The target was N-acetylmuramoyl-L-alanine amidase from Bacillales, possibly a single domain of it.

Target sequence: MGARVRYTSSDVDLLARLMRGEAQAEGEKGMLTVGAVVINRAVVRCSDFKNVNNINDVIYHYMNGDAMFDAILEPDFYQKSRERERRLAEQTIKGWREWPSKYSLWYFNPWGPTSQACPAMWYGQPLAGTWKNHCFYQPTSAECAEIYR

Starting minibinder: MSKVFEIVEKLSPRARKAFVRKLVQFGEMEEVDPELFLEFLKFRIKVTKDPELKKAYIEVYELLSKDEKLNKKFLKNLKEGLKEHLKKYPEDAQ

A model of the two together, with the target as the first chain:
């Protein structure tokens, strides 16, 4: 299976660190679903993601002065990736994007012990599904029909 | 013991605790890459709104970015430095 985006070994390390920082508590599938969202954003040219076209630019994406991924602000992100984490990152680069991340461009972690009270909509975009503490959102056709093709 | 902890000790209790919490997380790592630690400080400078804490991040960043040997020594001794700091300021572990 070929890569969905061009990438370097540095990109694999960067993505692995992001996936760990965002989702290591959600297990390997949790990390894979986050990685899939990063890759989905990198491949589309729609919605808020018209100008983030590679792994680095998605991970360091700021909107309105806010980092799109809180993990880049925390010490865990500034620890080199482990081999297991890099293998997961490569899986997403090479096409892994199973439910609930297959078409998802956003996710959100509701604060709370087991709160699965995921809103039906995230800024107008419908809930695709959940994995552990994450709620995943895929776009309407008007927002980004591209991800569904 | 280190110049970094001299900077940290002079902060108000609120700012000191915030900085020490980040250092504790790095201290729990098996190994801290000196260049990644500098990148962390750069992002903290960018996003920190508290002027006192932001100034401390800047001071530490300037100290360590200009002296690679000092950065490596600080990180190598981080666990010991934290133990010593927390003896003086046990509230920072909370």
């Amino acid at each position: 299976m070929g890569a969905r985006v061009r990438y370097t070994s540095s990109d694999v390390d960067l993505l692995a660190r992001l996936m760990r920082g965002e989702a290591q508590a959600e297990g390997e599938k949790g990390m894979l679903t986050v990685g899939a969202v990063v890759i989905n954003r990198a491949v589309v040219r729609c919605s808020d993601f018209k100008n983030v076209n590679n792994i680095n630019d998605v991970i360091y994406h700021y909107m309105n002065g806010d980092a799109m991924f809180d993990a880049i602000l925390e010490p865990d992100f500034y620890q080199k990736s482990r081999e297991r984490e890099r293998r997961l990152a490569e899986q997403t680069i090479k096409g892994w994007r199973e439910w609930p991340s297959k078409y998802s461009l956003w996710y959100f972690n509701p604060w709370g012990p087991t709160s699965q009270a995921c809103p039906a909509m995230w800024y107008g975009q419908p809930l695709a599904g959940t994995w552990k503490n994450h709620c995943f959102y895929q776009p309407t056709s008007a927002e980004c029909a591209e991800i569904y093709r | 013991m280190s110049k970094v902890f001299e900077i940290v000790e002079k902060l108000s209790p609120r700012a000191r605790k915030a900085f020490v919490r980040k250092l504790v997380q790095f201290g729990e790592m098996e190994e801290v890459d000196p260049e990644l630690f500098l990148e962390f400080l750069k992002f903290r400078i960018k996003v920190t709104k508290d002027p006192e804490l932001k100034k401390a991040y800047i001071e530490v960043y300037e100290l360590l970015s200009k002296d690679e040997k000092l950065n490596k020594k600080f990180l190598k001794n981080l666990k010991e430095g934290l133990k010593e700091h927390l003896k003086k300021y046990p509230e920072d572990a909370q």

All structures were computer models, and all effects on binding were predicted from them rather than measured.

Round 1 made the substitutions Lys22Arg/Lys46His in the binder. Lys22, on helix 2, formed a salt bridge with target Glu74 and lay against Pro75, while Lys46, on helix 3, had no consistent partner. The calculation disfavored the pair, leaving the starting design as the current lead. Arg22 kept both interactions and His46 only grazed target Tyr62, so the contacts did not explain the decline.

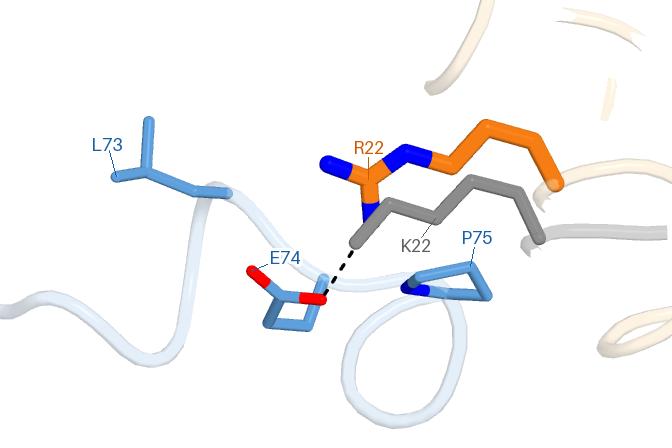
Lys22Arg near target Leu73, Glu74 and Pro75, with the old side chain gray, the new one orange and target residues blue. The close-ups each come from a single predicted structure, whose polar contacts are dashed; some don't hold up in repeat predictions, and the text doesn't count them.

Round 2 introduced Phe26Tyr/Phe40Met. These phenylalanines, on helices 2 and 3 respectively, both rested against target Pro75 and Tyr78. The change was predicted to be strongly deleterious, and the variant could not be placed reliably on the target. Aromatic faces pack well against proline and tyrosine rings, so adding a hydroxyl to one phenylalanine, replacing the other with a flexible chain, or both may have disturbed that fit.

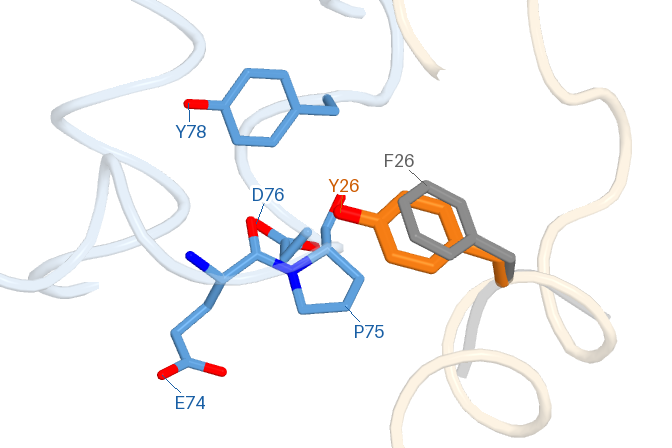
Phe26Tyr, overlaid on the earlier pose, beside target Pro75 and Tyr78.

Round 3, Phe40Leu/Arg44Phe, altered the same helix 3 ring along with an arginine that hydrogen-bonded to the backbone of target Leu73. This was expected to reduce affinity sharply. No dependable complex emerged. Leucine lacks a flat face and a phenylalanine side chain cannot donate that hydrogen bond, so either loss could have been responsible.

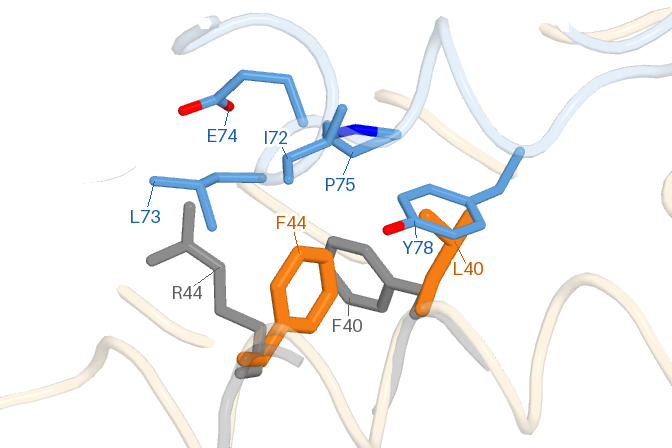
Phe40Leu/Arg44Phe, overlaid on the earlier pose, near target Leu73, Pro75 and Tyr78.

Round 4 combined Phe26Leu/Met29Lys/Leu36Ser/Glu39Lys. Like Phe26, the binder's loop residue Met29 touched target Pro75, and it also reached Gln79. On helix 3, Leu36 met target Tyr78, Gln79 and Lys80, and Glu39 met Tyr78. The calculation heavily disfavored the set and gave no trustworthy binding mode. Too much nonpolar surface was probably removed, though no single substitution could be blamed.

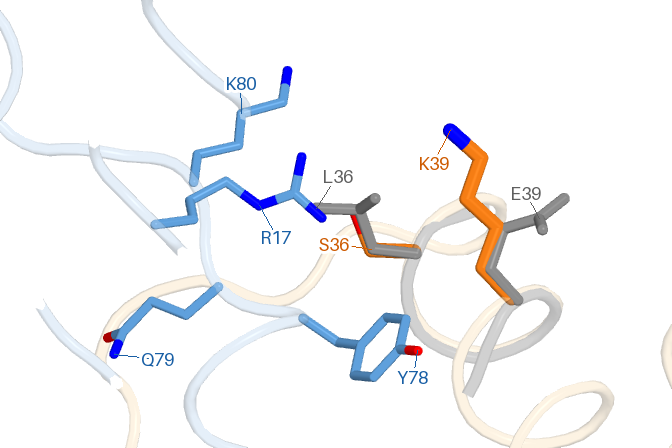
Leu36Ser/Glu39Lys, superimposed on the earlier pose, by target Tyr78, Gln79 and Lys80.

In round 5, Phe26Val/Leu36Phe changed two binder residues that shared target Tyr78 as a partner. A large loss of affinity was predicted, and the binder's placement was uncertain. Valine may have left a gap over target Pro75, or the new ring at binder position 36 may have crowded its neighbors.

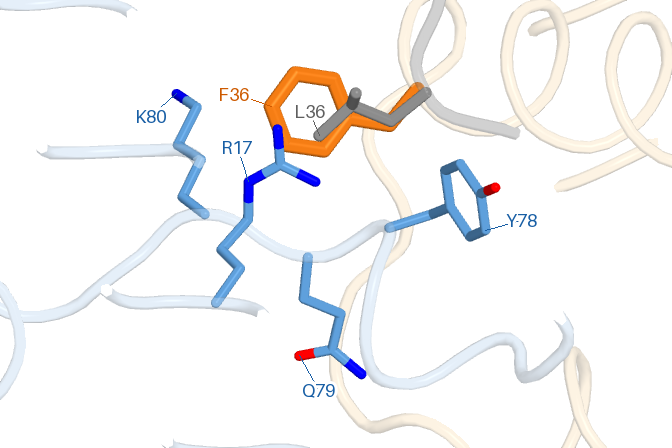
Leu36Phe with target Arg17, Tyr78, Gln79 and Lys80.

Round 6 tried Phe26His/Met29Val, at positions that together covered target Pro75, Tyr78 and Gln79. The pair was predicted to be highly deleterious, with no convincing bound arrangement. Histidine is smaller and more polar than phenylalanine, and valine is shorter than methionine, so coverage of the proline plausibly suffered.

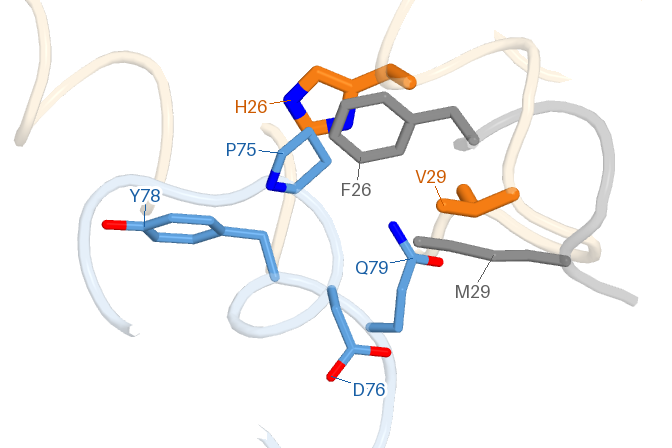
Phe26His/Met29Val with target Pro75, Asp76, Tyr78 and Gln79.

Round 7 brought Met29Lys/Asp33Trp/Leu36Trp/Glu39Phe. Asp33, in the binder's loop, lay against target Lys80 and formed a salt bridge with it, while the other three between them touched target Pro75 and Tyr78 through Lys80. Affinity was expected to fall steeply. With no reliable complex to inspect, the cause remained open, but three new aromatic side chains may have been too bulky together.

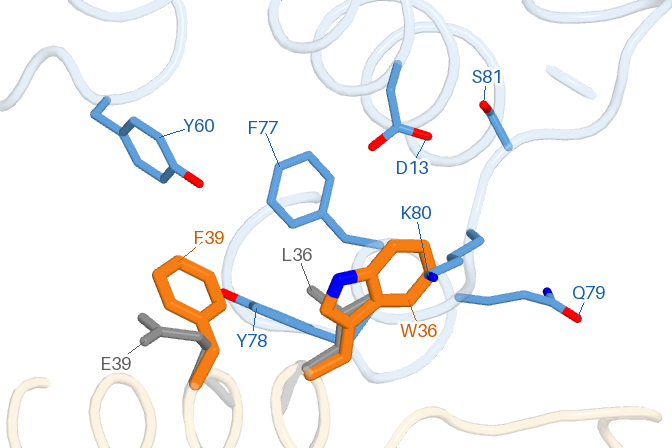
Leu36Trp/Glu39Phe, superimposed on the earlier pose, near target Tyr60, Tyr78, Gln79 and Lys80.

Round 8 tested Arg44Gln alone, at the residue bonded to the backbone of target Leu73. The calculation favored it, and the variant became the current lead. Gln44 preserved the hydrogen bond. A shorter, neutral side chain may have supplied the same bond at a lower cost in lost flexibility and displaced water.

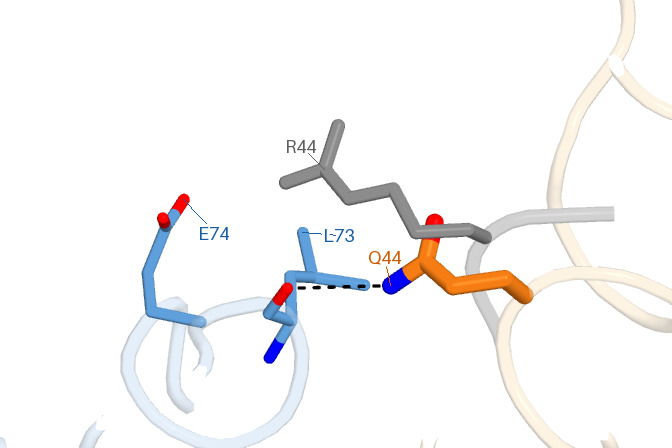
Arg44Gln beside target Leu73 and Glu74.

Round 9 added Phe26Trp/Met29Tyr/Asp33Trp/Phe43Met. In the current lead, Phe26 contacted target Pro75 and Tyr78, Met29 contacted Pro75 and Gln79, and Asp33 paired with Lys80. Phe43, on helix 3, touched target Tyr62, Ile72 and Leu73. The combination was expected to enhance affinity, and all four substitutions were carried forward with Gln44.

Trp26 retained both partners, Tyr29 kept only target Gln79, and Trp33 lay against target Lys80 without the salt bridge. Met43 met target Tyr60, Ile72 and Leu73. Elsewhere, binder Phe40 gained contact with target Glu74, and binder Lys46 with target Tyr62. Broader rings may have covered the surface better, but the credit belonged to the group. Asp33Trp had also appeared in round 7, a reminder that a combination's outcome says little about any one member.

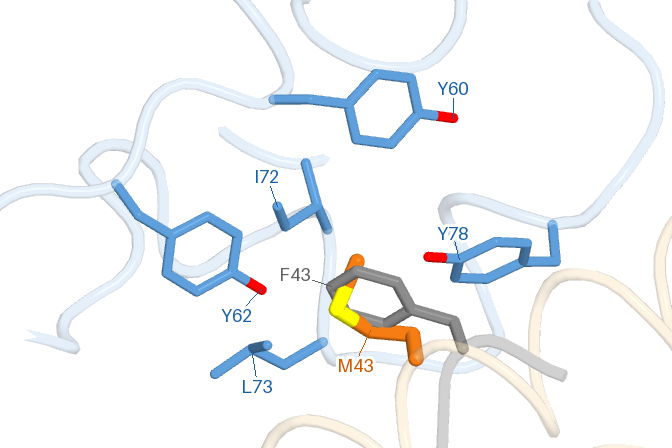
Phe43Met among target Tyr60, Tyr62, Ile72, Leu73 and Tyr78.

Round 10 made Trp26Lys/Trp33Asp/Phe40Arg/Val47Tyr. The three aromatic residues together covered target Glu74, Pro75, Tyr78 and Lys80, and Val47, on helix 3, touched target Tyr62 and Leu73. The variant was strongly disfavored by the calculation and had no well-defined position on the target. Putting two positive charges where rings had met the proline was a likely cause, although the other substitutions could have contributed.

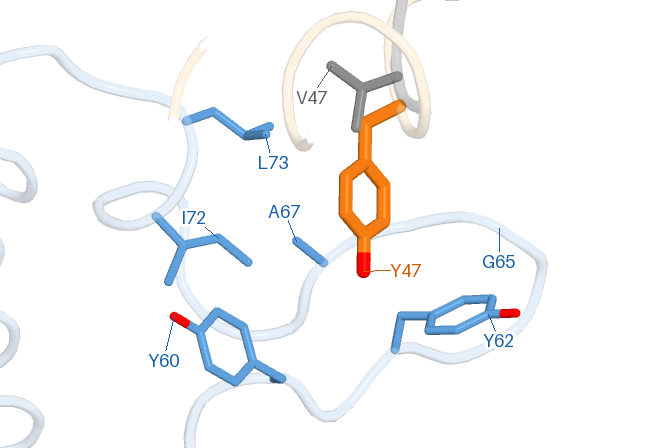
Val47Tyr, overlaid on the earlier pose, near target Tyr62, Ile72 and Leu73.

Round 11 isolated Phe40Val, replacing the ring that lay on target Glu74, Pro75 and Tyr78. This alone was predicted to be severely deleterious, and no credible complex remained. Valine was presumably too short to span those residues. The methionine, leucine and arginine variants, though accompanied by other substitutions, were also consistent with a need for the ring.

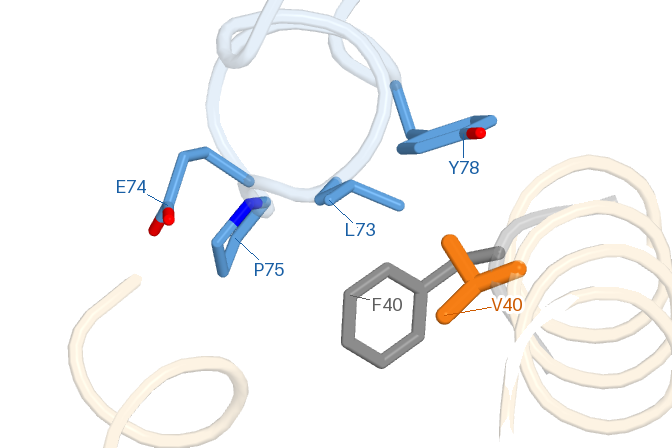
Phe40Val with target Leu73, Glu74, Pro75 and Tyr78.

In round 12, Glu31Gln/Glu39Ile removed two negative charges from the binder. Glu31, in the loop, only brushed target Gln79, while Glu39 rested on target Tyr78. The pair was expected to reduce affinity greatly. Both new residues kept those contacts, but binder Met43 lost its packing against target Ile72 and Leu73. The branched isoleucine, one helical turn away, may have displaced it, or the altered charge may have mattered.

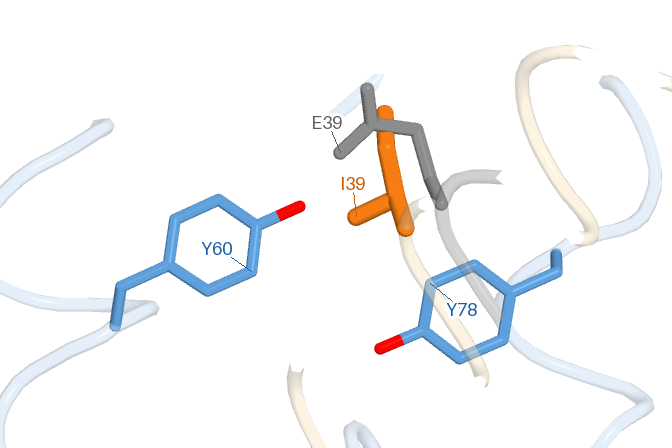
Glu39Ile near target Tyr60 and Tyr78.

Round 13 applied Trp26Asn/Tyr29Ala to the tryptophan on target Pro75 and Tyr78 and the tyrosine on target Gln79. The calculation disfavored this by a wide margin. Asn26 still reached Pro75 but lost Tyr78, Ala29 kept Gln79, and binder Phe40 no longer met target Glu74. The smaller side chains probably buried much less surface, even where a contact survived.

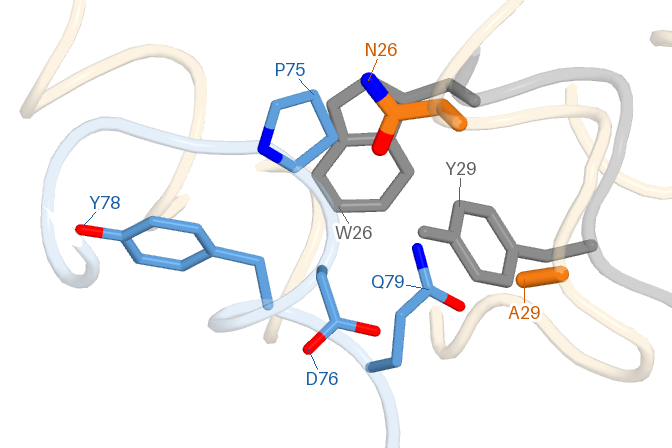
Trp26Asn/Tyr29Ala with target Pro75, Asp76, Tyr78 and Gln79.

Round 14 introduced Lys22Tyr/Met43Thr. Lys22 still formed its salt bridge with target Glu74 and touched Pro75, and Met43 lay against target Tyr60, Ile72 and Leu73. Predicted to be beneficial, both substitutions entered the current lead. Tyr22 gave up the salt bridge, stayed on Pro75 and hydrogen-bonded to the backbone of target Leu73. Thr43 lost Tyr60, kept Ile72 and Leu73, and gained a hydrogen bond to target Tyr78. The new bonds may have outweighed the lost interactions, though neither substitution was tested separately.

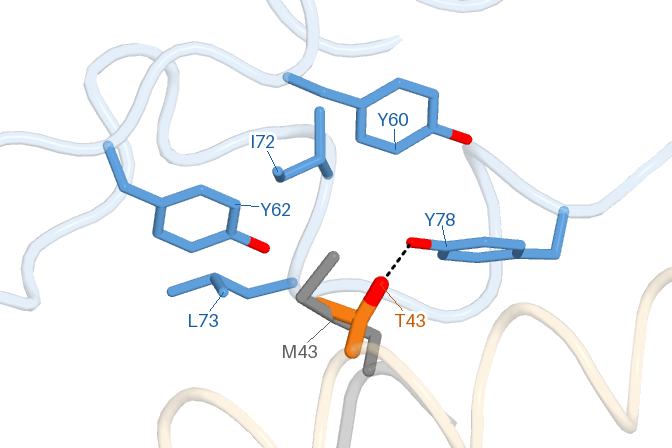
Met43Thr among target Tyr60, Tyr62, Ile72, Leu73 and Tyr78.

Round 15 examined Lys46Thr, where the lysine leaned on target Tyr62. The substitution was predicted to be essentially neutral and was not kept. Thr46 made the same contact, suggesting that it required neither lysine's length nor its charge.

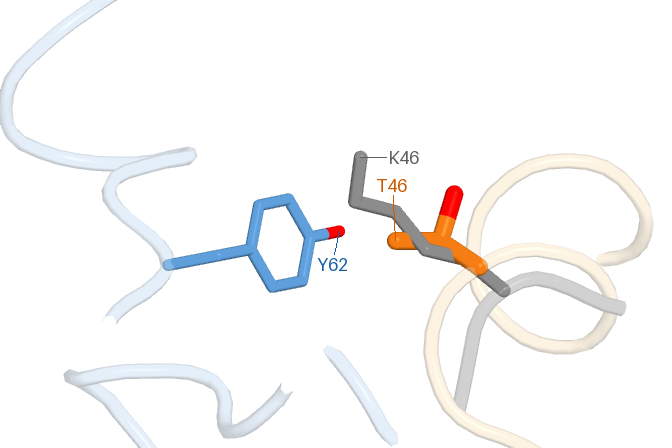
Lys46Thr beside target Tyr62.

The best design was therefore the one from round 14, carrying Lys22Tyr/Phe26Trp/Met29Tyr/Asp33Trp/Phe43Thr/Arg44Gln. Its interface was modelled with confidence, and the calculation strongly favored it over the start.

Final sequence: MSKVFEIVEKLSPRARKAFVRYLVQWGEYEEVWPELFLEFLKTQIKVTKDPELKKAYIEVYELLSKDEKLNKKFLKNLKEGLKEHLKKYPEDAQ

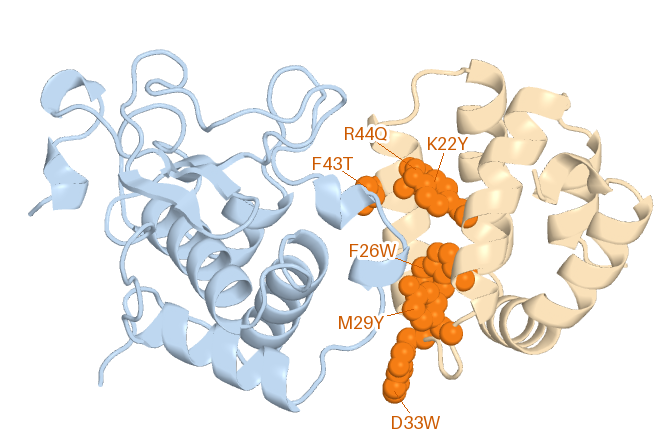
The final complex, with the target pale blue, the binder pale orange and side chains that differ from the start as orange spheres.

Overall, the predictions favored a binder that covered target Pro75 and Tyr78 with large aromatic faces, Trp26 and Phe40. Evidence was clearest for Phe40, where a single substitution was enough to undo the modelled complex. Binder Gln25 added packing on the proline, and Leu36 and Glu39 on the tyrosine. In the binder's loop, aromatic Tyr29 and Trp33 were favored, as part of a group, against target Gln79 and Lys80.

Around this core, the favored designs used neutral hydrogen-bonding side chains: Tyr22 and Gln44 for the backbone of target Leu73, and the compact Thr43 for target Tyr78. Binder Val47 supplied nonpolar contact with target Tyr62 and Leu73, while position 46 accepted lysine or threonine. The predictions argued against small or charged residues at binder positions 26 and 40 and, less directly, against combinations that replaced Leu36 or Glu39.